Designing a minibinder against a locust fatty acid-binding protein

The target is the muscle-like fatty acid-binding protein of Schistocerca, a small intracellular lipid carrier.

Target sequence: MVKQFSEKSYELDVASMENMEAFLDASGVTDPTHRQLALSAKDTLTLTLEGDKVTDVTQLGDYKHVLTYRLAEEFTEDTAGRKRKSTVTQRGADTLVKVEKYEDGKTVTIEKTFSADKMVATLSVGNVTAKRIYKAV

Starting binder, 82 residues: SSLREALAELAELYARIQEALDGFDVLNGLILDFLEYILEQASDVLNSGSPSEEAARRIFRSLEEAGFAPLVEAAIEEAERQ

Predicted structure:
């Protein structure tokens, strides 16, 4: 169960990224500096699960973004003016699947598969899938 | 001061990224939120009556911890050129 990974922190191994440039292309990210930041950003994820309530903390430097939701219940997010409707479901014993539906019809799917020593995230838009590996800290 | 000029370069970067608004993923949103957070911290430092060197160092350390050391170096170099 994903609950066994509750309160563990996972830090991105920046060298592990695969296909992120293609994902940025498919996402419409064109500014060269913005793309450079997306390829170098080193975030840390900590997830807390209490029943079906999830608190998802993502950290860059000393900034923390906190997201709270319930599994299988749609919620609205607004990040930097980009609105989307998101649903997170558990798949099997170790995987959370988030589907983000944007106002322009774009759908992004994020799969996070947890283990004791790492978390593997895949990000998909259209036919493009990128991969990022986070190491337990 | 060179700190003020470096922070102005960061503000221009943020404005460029936000104005583009031609793409998005969860990482882009986090990056934009982080940059906005950094700009607010920087503005507080620059508008204080006695800008703290320690507060400025915390801002640059946060950028480096986020993986953005080249951005810090570029902003400082541009500020020194001006």
């Amino acid at each position: 169960m994903v609950k066994q990974f509750s309160e563990k922190s996972y830090e991105l191994d920046v060298a592990s990224m695969e296909n992120m440039e293609a994902f940025l292309d498919a996402s419409g990210v064109t500014d060269p500096t913005h793309r450079q930041l997306a390829l170098s950003a080193k975030d840390t994820l900590t997830l807390t699960l209490e029943g079906d309530k999830v608190t998802d903390v993502t950290q860059l430097g000393d900034y923390k973004h906190v997201l709270t939701y319930r599994l299988a219940e749609e919620f609205t997010e607004d990040t930097a003016g980009r609105k989307r409707k998101s649903t997170v479901t558990q798949r099997g014993a170790d995987t959370l699947v988030k589907v983000e539906k944007y106002e322009d019809g774009k759908t992004v799917t994020i799969e996070k598969t947890f283990s004791a020593d790492k978390m593997v995230a895949t990000l998909s838009v259209g036919n493009v899938t990128a991969k990022r590996i986070y190491k337990a800290v | 001061s060179s700190l003020r000029e470096a922070l102005a370069e960061l503000a221009e970067l943020y404005a460029r990224i936000q104005e583009a608004l031609d793409g998005f993923d969860v990482l882009n949103g986090l990056i934009l939120d982080f940059l906005e957070y950094i700009l607010e911290q920087a503005s507080d430092v620059l508008n204080s009556g006695s800008p703290s060197e320690e507060a400025a160092r915390r801002i640059f350390r946060s950028l480096e911890e986020a993986g953005f050391a080249p951005l810090v170096e570029a902003a400082i170099e541009e500020a020194e050129r001006q």

The site on the target includes a helix bearing H34, Q36 and L37, neighbouring strands bearing T58, L60, Y63, H65, T79 and R82, and loop residues such as V29, A41 and A80. All structures and effects on binding described here are computer predictions, not laboratory measurements. Each candidate is made from the current lead, the best design so far, and mutations always refer to binder residues.

1. What happens with L21F and L30Y? Binder L21, in helix 1, rests against target R82, and binder L30, in helix 2, against target T58 and L60. Result: Predicted binding is about the same, so the starting design remains the current lead. F21 still meets target R82, while Y30 keeps target T58 and trades L60 for H65. The rings seem to exchange contacts without adding much.

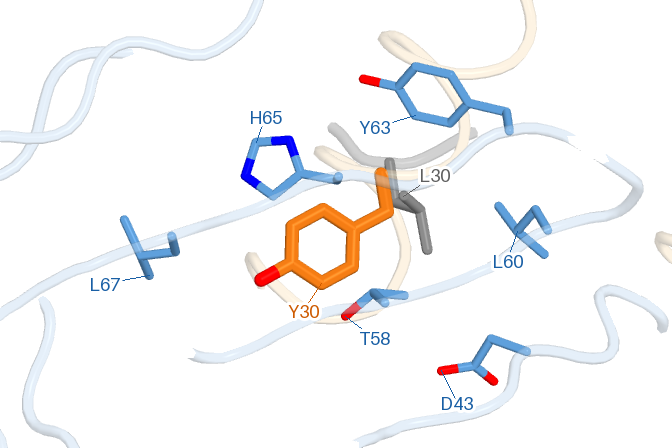
L30Y is shown with the old side chain in gray, the new one in orange, and target residues, including T58, L60 and H65, in blue. Only one of the repeated predictions is pictured each time, with dashes for its possible hydrogen bonds; the text goes by what most predictions agree on, which may be fewer bonds.

2. How do D25E and L27V fare? Both lie in the loop after binder helix 1, where D25 touches target F23 and L27 touches target A38. Result: Predicted binding is stronger, and both mutations are carried forward. E25 forms a salt bridge with target R82, and V27 nestles among target F23, L24 and V29, although helix 1 loses a salt bridge to target D31. The longer acid's reach, the valine's hydrophobic fit or both may be responsible.

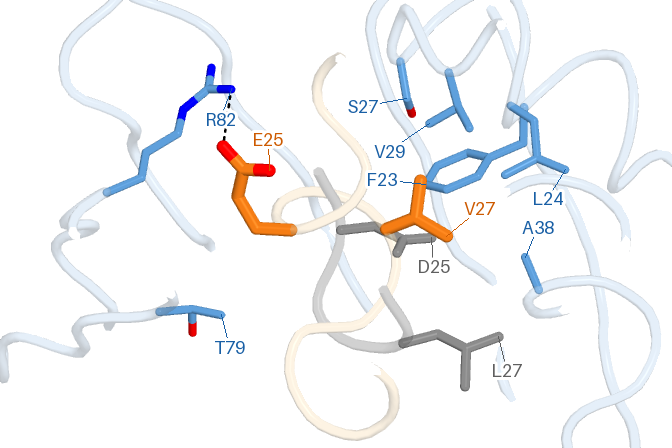
L27V and D25E appear near target F23, L24, V29 and R82, with the old binder overlaid on the new pose.

3. What does F34W do? Binder F34, in helix 2, lies against target L60 and Y63. Result: Predicted binding is much weaker. The binder cannot be placed reliably, so its new contacts are unknown. The larger indole ring may not fit the surface that accommodates phenylalanine.

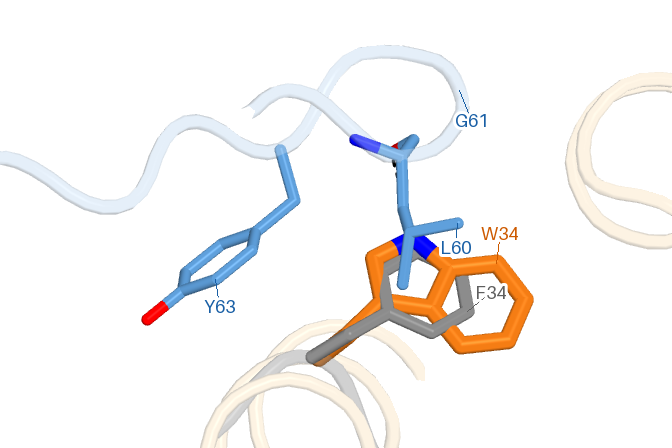
F34W is shown beside target L60, G61 and Y63.

4. What follows from V26Y and F68L? Binder V26, in the loop, contacts target Y102 and K106, and binder F68, in helix 4, covers target L37 and A41. Result: The pair makes predicted binding weaker. Y26 only grazes target D43, I110, K112 and Y134, while L68 keeps target L37 and A41 and adds S40. A poorly seated tyrosine or the loss of phenylalanine's broad face could explain the decline.

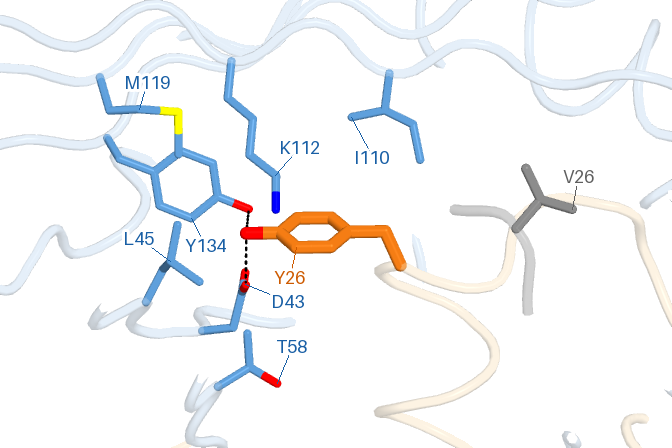
V26Y appears near target D43, I110, K112 and Y134, with the old binder overlaid on the new pose.

5. How does F24H affect the design? Binder F24, in the loop, leans on target H34 and L37. Result: Predicted binding is essentially unchanged, and the mutation is not kept. H24 merely brushes target D104 and K106, while binder R16 regains its salt bridge to target D31. Either the phenylalanine contributes little or shifts elsewhere compensate.

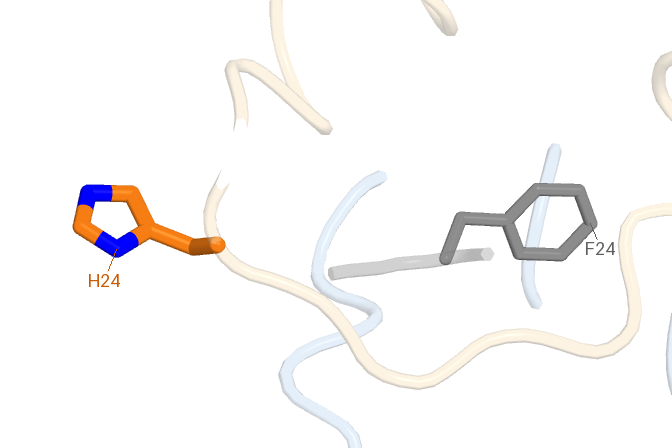
F24H is shown with the old binder overlaid on the new pose and no target residue near enough to draw.

6. What about V26F? The binder's loop valine sits against target Y102 and K106. Result: The current lead stays, as predicted binding is similar. F26 makes only glancing contact with target Y102, which suggests that the valine's contacts are not essential and that a ring finds little to grip.

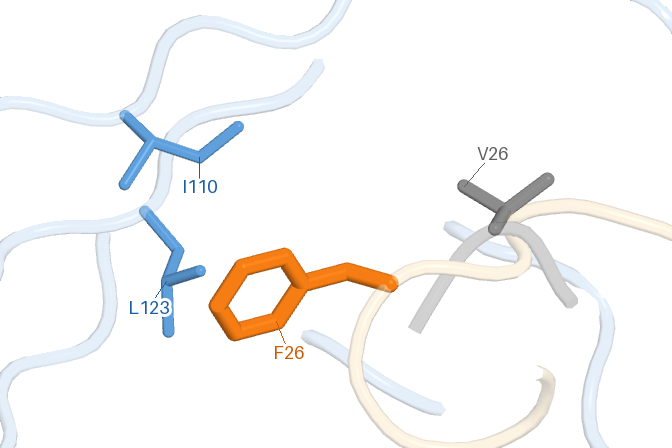
V26F appears with target I110 and L123, the old binder overlaid on the new pose.

7. What is the effect of F34N? The binder's phenylalanine spans target L60 and Y63. Result: Predicted binding becomes far weaker, and no dependable model of the complex emerges. A small polar amide probably cannot cover this hydrophobic patch. Since tryptophan also fares badly, the position appears to need both nonpolar character and a particular size.

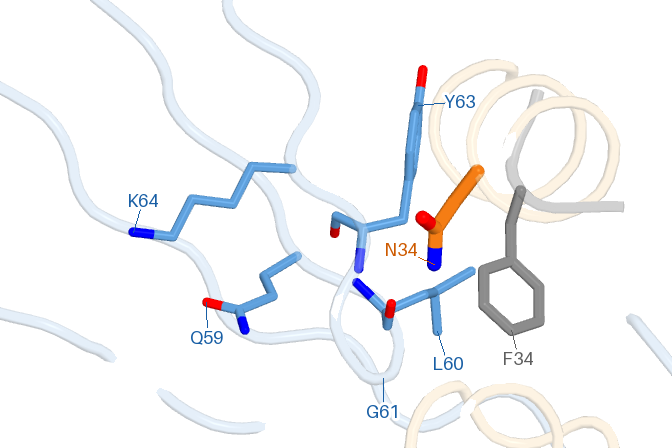
F34N appears near target L60, G61 and Y63, with the variant overlaid on the earlier design's pose.

8. What does A20G change? Binder A20, in helix 1, touches target D31. Result: Predicted binding holds about level, and alanine is retained. G20 has just a faint contact with target H34, and binder D22 loses a hydrogen bond to the backbone of target D31. The alanine's methyl group seems to matter little.

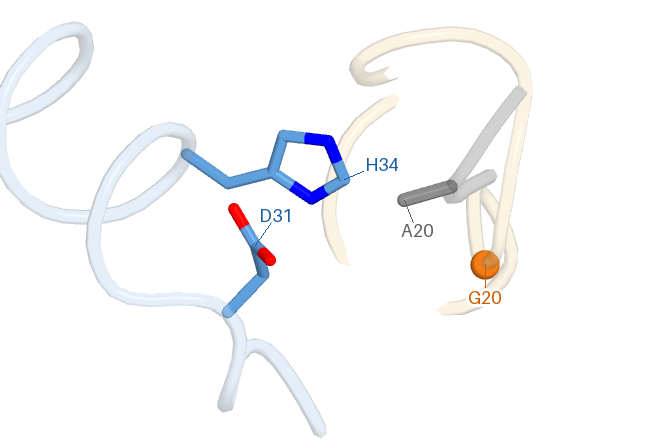
A20G is shown beside target D31 and H34.

9. How do A20T and G67Q perform together? Binder A20 meets target D31, and binder G67, in the loop before helix 4, skims target S40. Result: This candidate's predicted binding is weaker. T20 contacts target D31 and H34, and Q67 reaches target K42, so the contacts do not explain the loss. Branched threonine may strain the helix, or the loop may need glycine's flexibility.

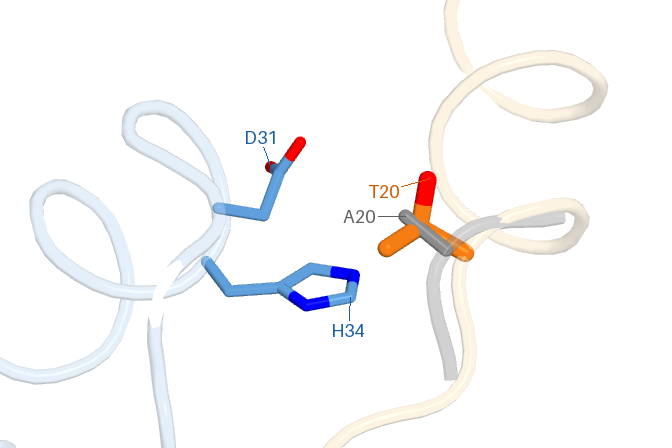
A20T is shown with target D31 and H34.

10. What comes of combining I31Y and F34W? In helix 2, binder I31 sits on target L37 and A41, and binder F34 on target L60 and Y63. Result: Predicted binding is much weaker, with no trustworthy placement of the binder. F34W alone already causes a large loss, so this candidate says little about I31Y.

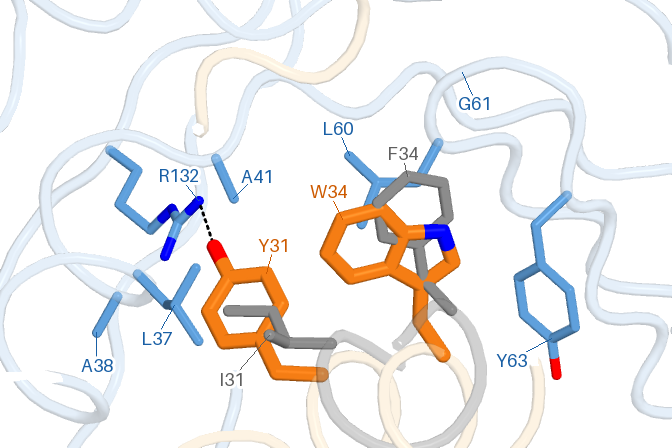
I31Y and F34W appear among target L37, A41, L60 and Y63.

11. What happens with A20E? The binder's alanine lies next to target D31. Result: Predicted binding comes out weaker. E20 contacts target V29, T30 and D31 and hydrogen-bonds to T30, H34 and the D31 backbone, but binder I17 and D22 lose hydrogen bonds of their own. The new bonds may simply displace old ones, at the cost of placing a negative charge near the target's acidic D31.

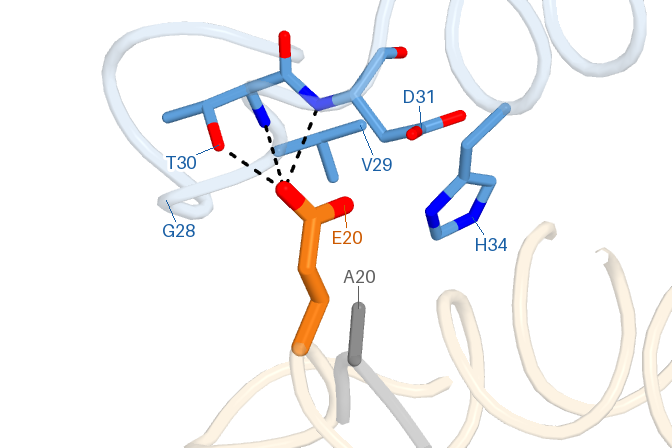
A20E appears near target V29, T30, D31 and H34, with the old binder overlaid on the new pose.

12. What do L32Y and P70F do? Binder L32, in helix 2, lightly touches target A80, and binder P70, in helix 4, just reaches target Q36. Result: With stronger predicted binding, this candidate becomes the current lead. Y32 lies across target T79 and A80, F70 covers target Q36 and L37, and binder L35 also meets target L37. The rings plausibly fill gaps on either side of the interface, though their contributions cannot be separated.

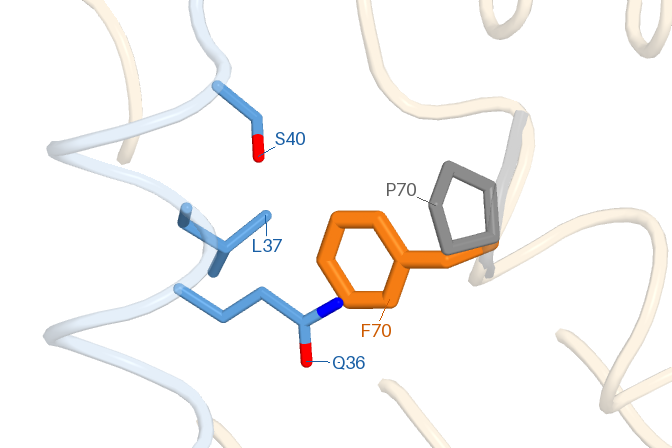
P70F is shown beside target Q36, L37 and S40.

13. How does the design respond to D22Y and I31Y? Binder D22, in the loop, touches target V29 and hydrogen-bonds to target H34 and the T30 and D31 backbone. Binder I31 contacts target L37 and A41. Result: Predicted binding is about the same, and neither mutation is kept. Y22 has no lasting contact, Y31 adds target A38 and L60, and binder E25 now hydrogen-bonds to target T30. Gains may offset losses, and tyrosine seems tolerable at binder position 31 in this setting.

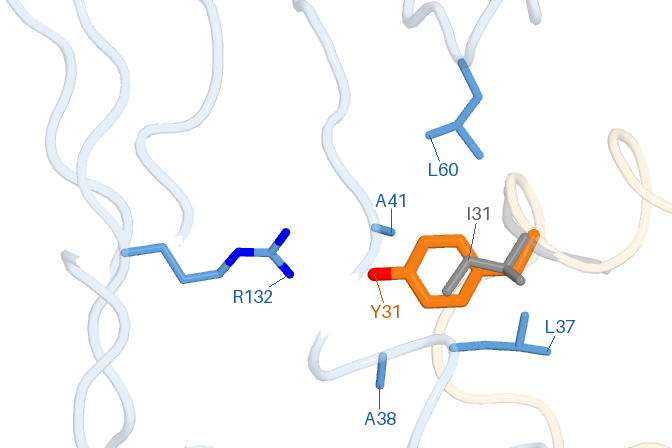
I31Y is shown among target L37, A38, A41 and L60.

14. What follows from D33I and L35P? In helix 2, binder D33 rests on target Y63 and binder L35 on target L37. Result: Predicted binding is far weaker. The binder shifts, with I33 touching target Y63 and T79 and P35 making no consistent contact. Proline lacks the backbone NH needed for helical hydrogen bonding and probably distorts this central helix, although D33I may contribute.

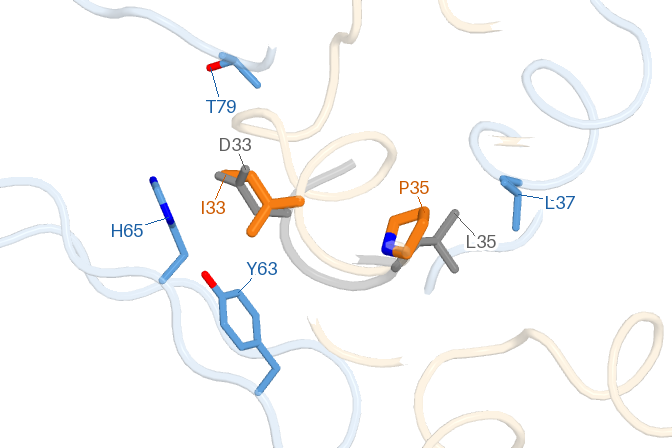
D33I and L35P appear with target L37, Y63, H65 and T79.

15. What is the effect of L30V? Binder L30, in helix 2, contacts target D43, T58, L60 and Y63. Result: Predicted binding is stronger, and the mutation joins the current lead. V30 sits against target T58, L60 and H65, while the binder's loop gains contacts with target L24, V29 and T79 and helix 1 loses some. Tyrosine also reaches target H65 in candidate 1, without a net gain, so the likelier reason is that compact valine lets the helix and loop settle better.

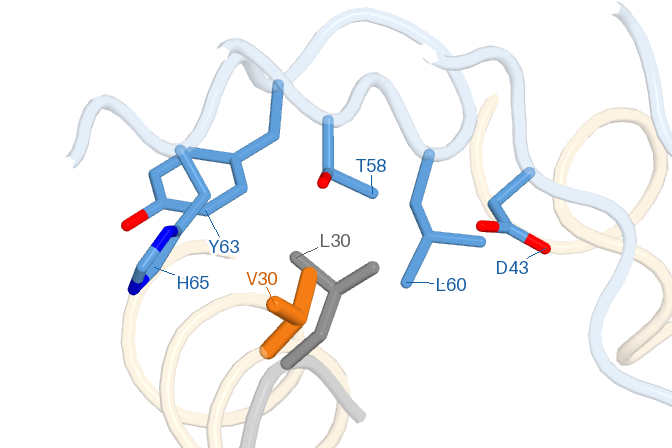
L30V is shown with target D43, T58, L60, Y63 and H65.

16. How do I31V and L35K fare? Both binder residues press on target L37 from helix 2, and I31 also meets target A41. Result: Much weaker binding is predicted. V31 scarcely reaches target A41 and L60, K35 stays on target L37, and the binder's loop loses contacts. Shortening one hydrophobic side chain and replacing another with a charged one could each undermine this nonpolar patch.

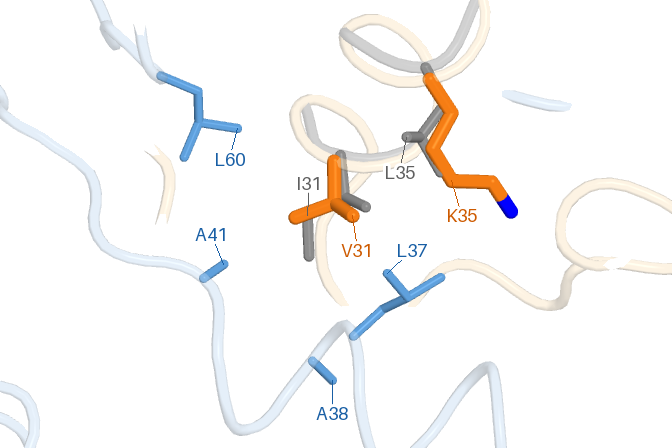
I31V and L35K appear beside target L37, A38, A41 and L60.

17. What happens with Y32M and F70G? Binder Y32 covers target T79 and A80, and binder F70 covers target Q36 and L37. Result: The pair leaves predicted binding far weaker. M32 only brushes target A80, and G70 has no stable contact. Lost aromatic packing is the likely cause, consistent with candidate 12, and glycine may also loosen helix 4. Neither mutation is tested alone.

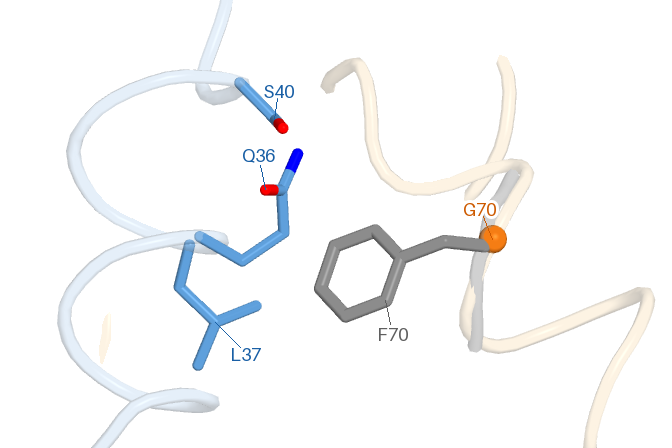
F70G is shown with target Q36, L37 and S40.

The best design overall is candidate 15, which carries D25E, L27V, L30V, L32Y and P70F. Its predicted binding is far stronger than that of the starting design, and its interface is modelled with confidence.

Final sequence: SSLREALAELAELYARIQEALDGFEVVNGVIYDFLEYILEQASDVLNSGSPSEEAARRIFRSLEEAGFAFLVEAAIEEAERQ

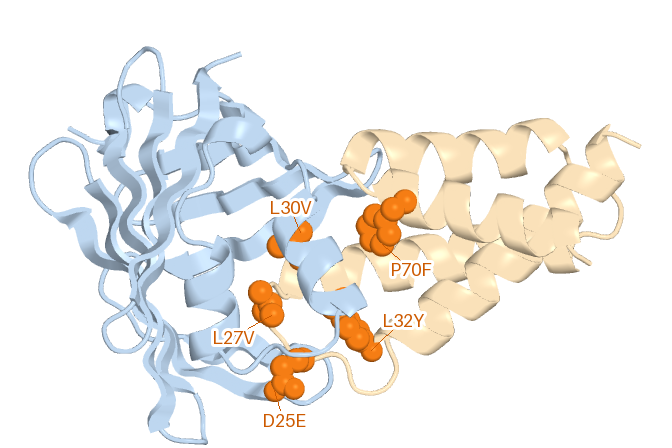
The whole final complex is shown with the target in pale blue, the binder in pale orange, and side chains that differ from the start as orange spheres.

Against this target, the predictions favor an intact helix 2 with well-fitted hydrophobic side chains. The clearest preferences are binder F34 on target L60 and Y63, and compact binder V30 on target T58, L60 and H65. Binder I31, L35 and F68 form a nonpolar cluster around target L37. Two further features are favored as pairs: the binder's aromatic Y32 and F70 flanking this core, and its acidic E25 and small hydrophobic V27 in the loop. Both loop residues finally lie against target V29, without the earlier salt bridge to target R82. Hydrogen bonds from binder Y37 and S62 to target D62 appear at both start and finish but are untested.

The predictions disfavor tryptophan or asparagine at binder position 34 and glutamate at 20. Paired mutations also argue against proline in helix 2, shrinking or charging the cluster around target L37, and removing the flanking rings. Binder positions 24 and 26 appear more forgiving. Throughout, predicted binding seems to depend more on how well a side chain fits than on how many target residues it reaches.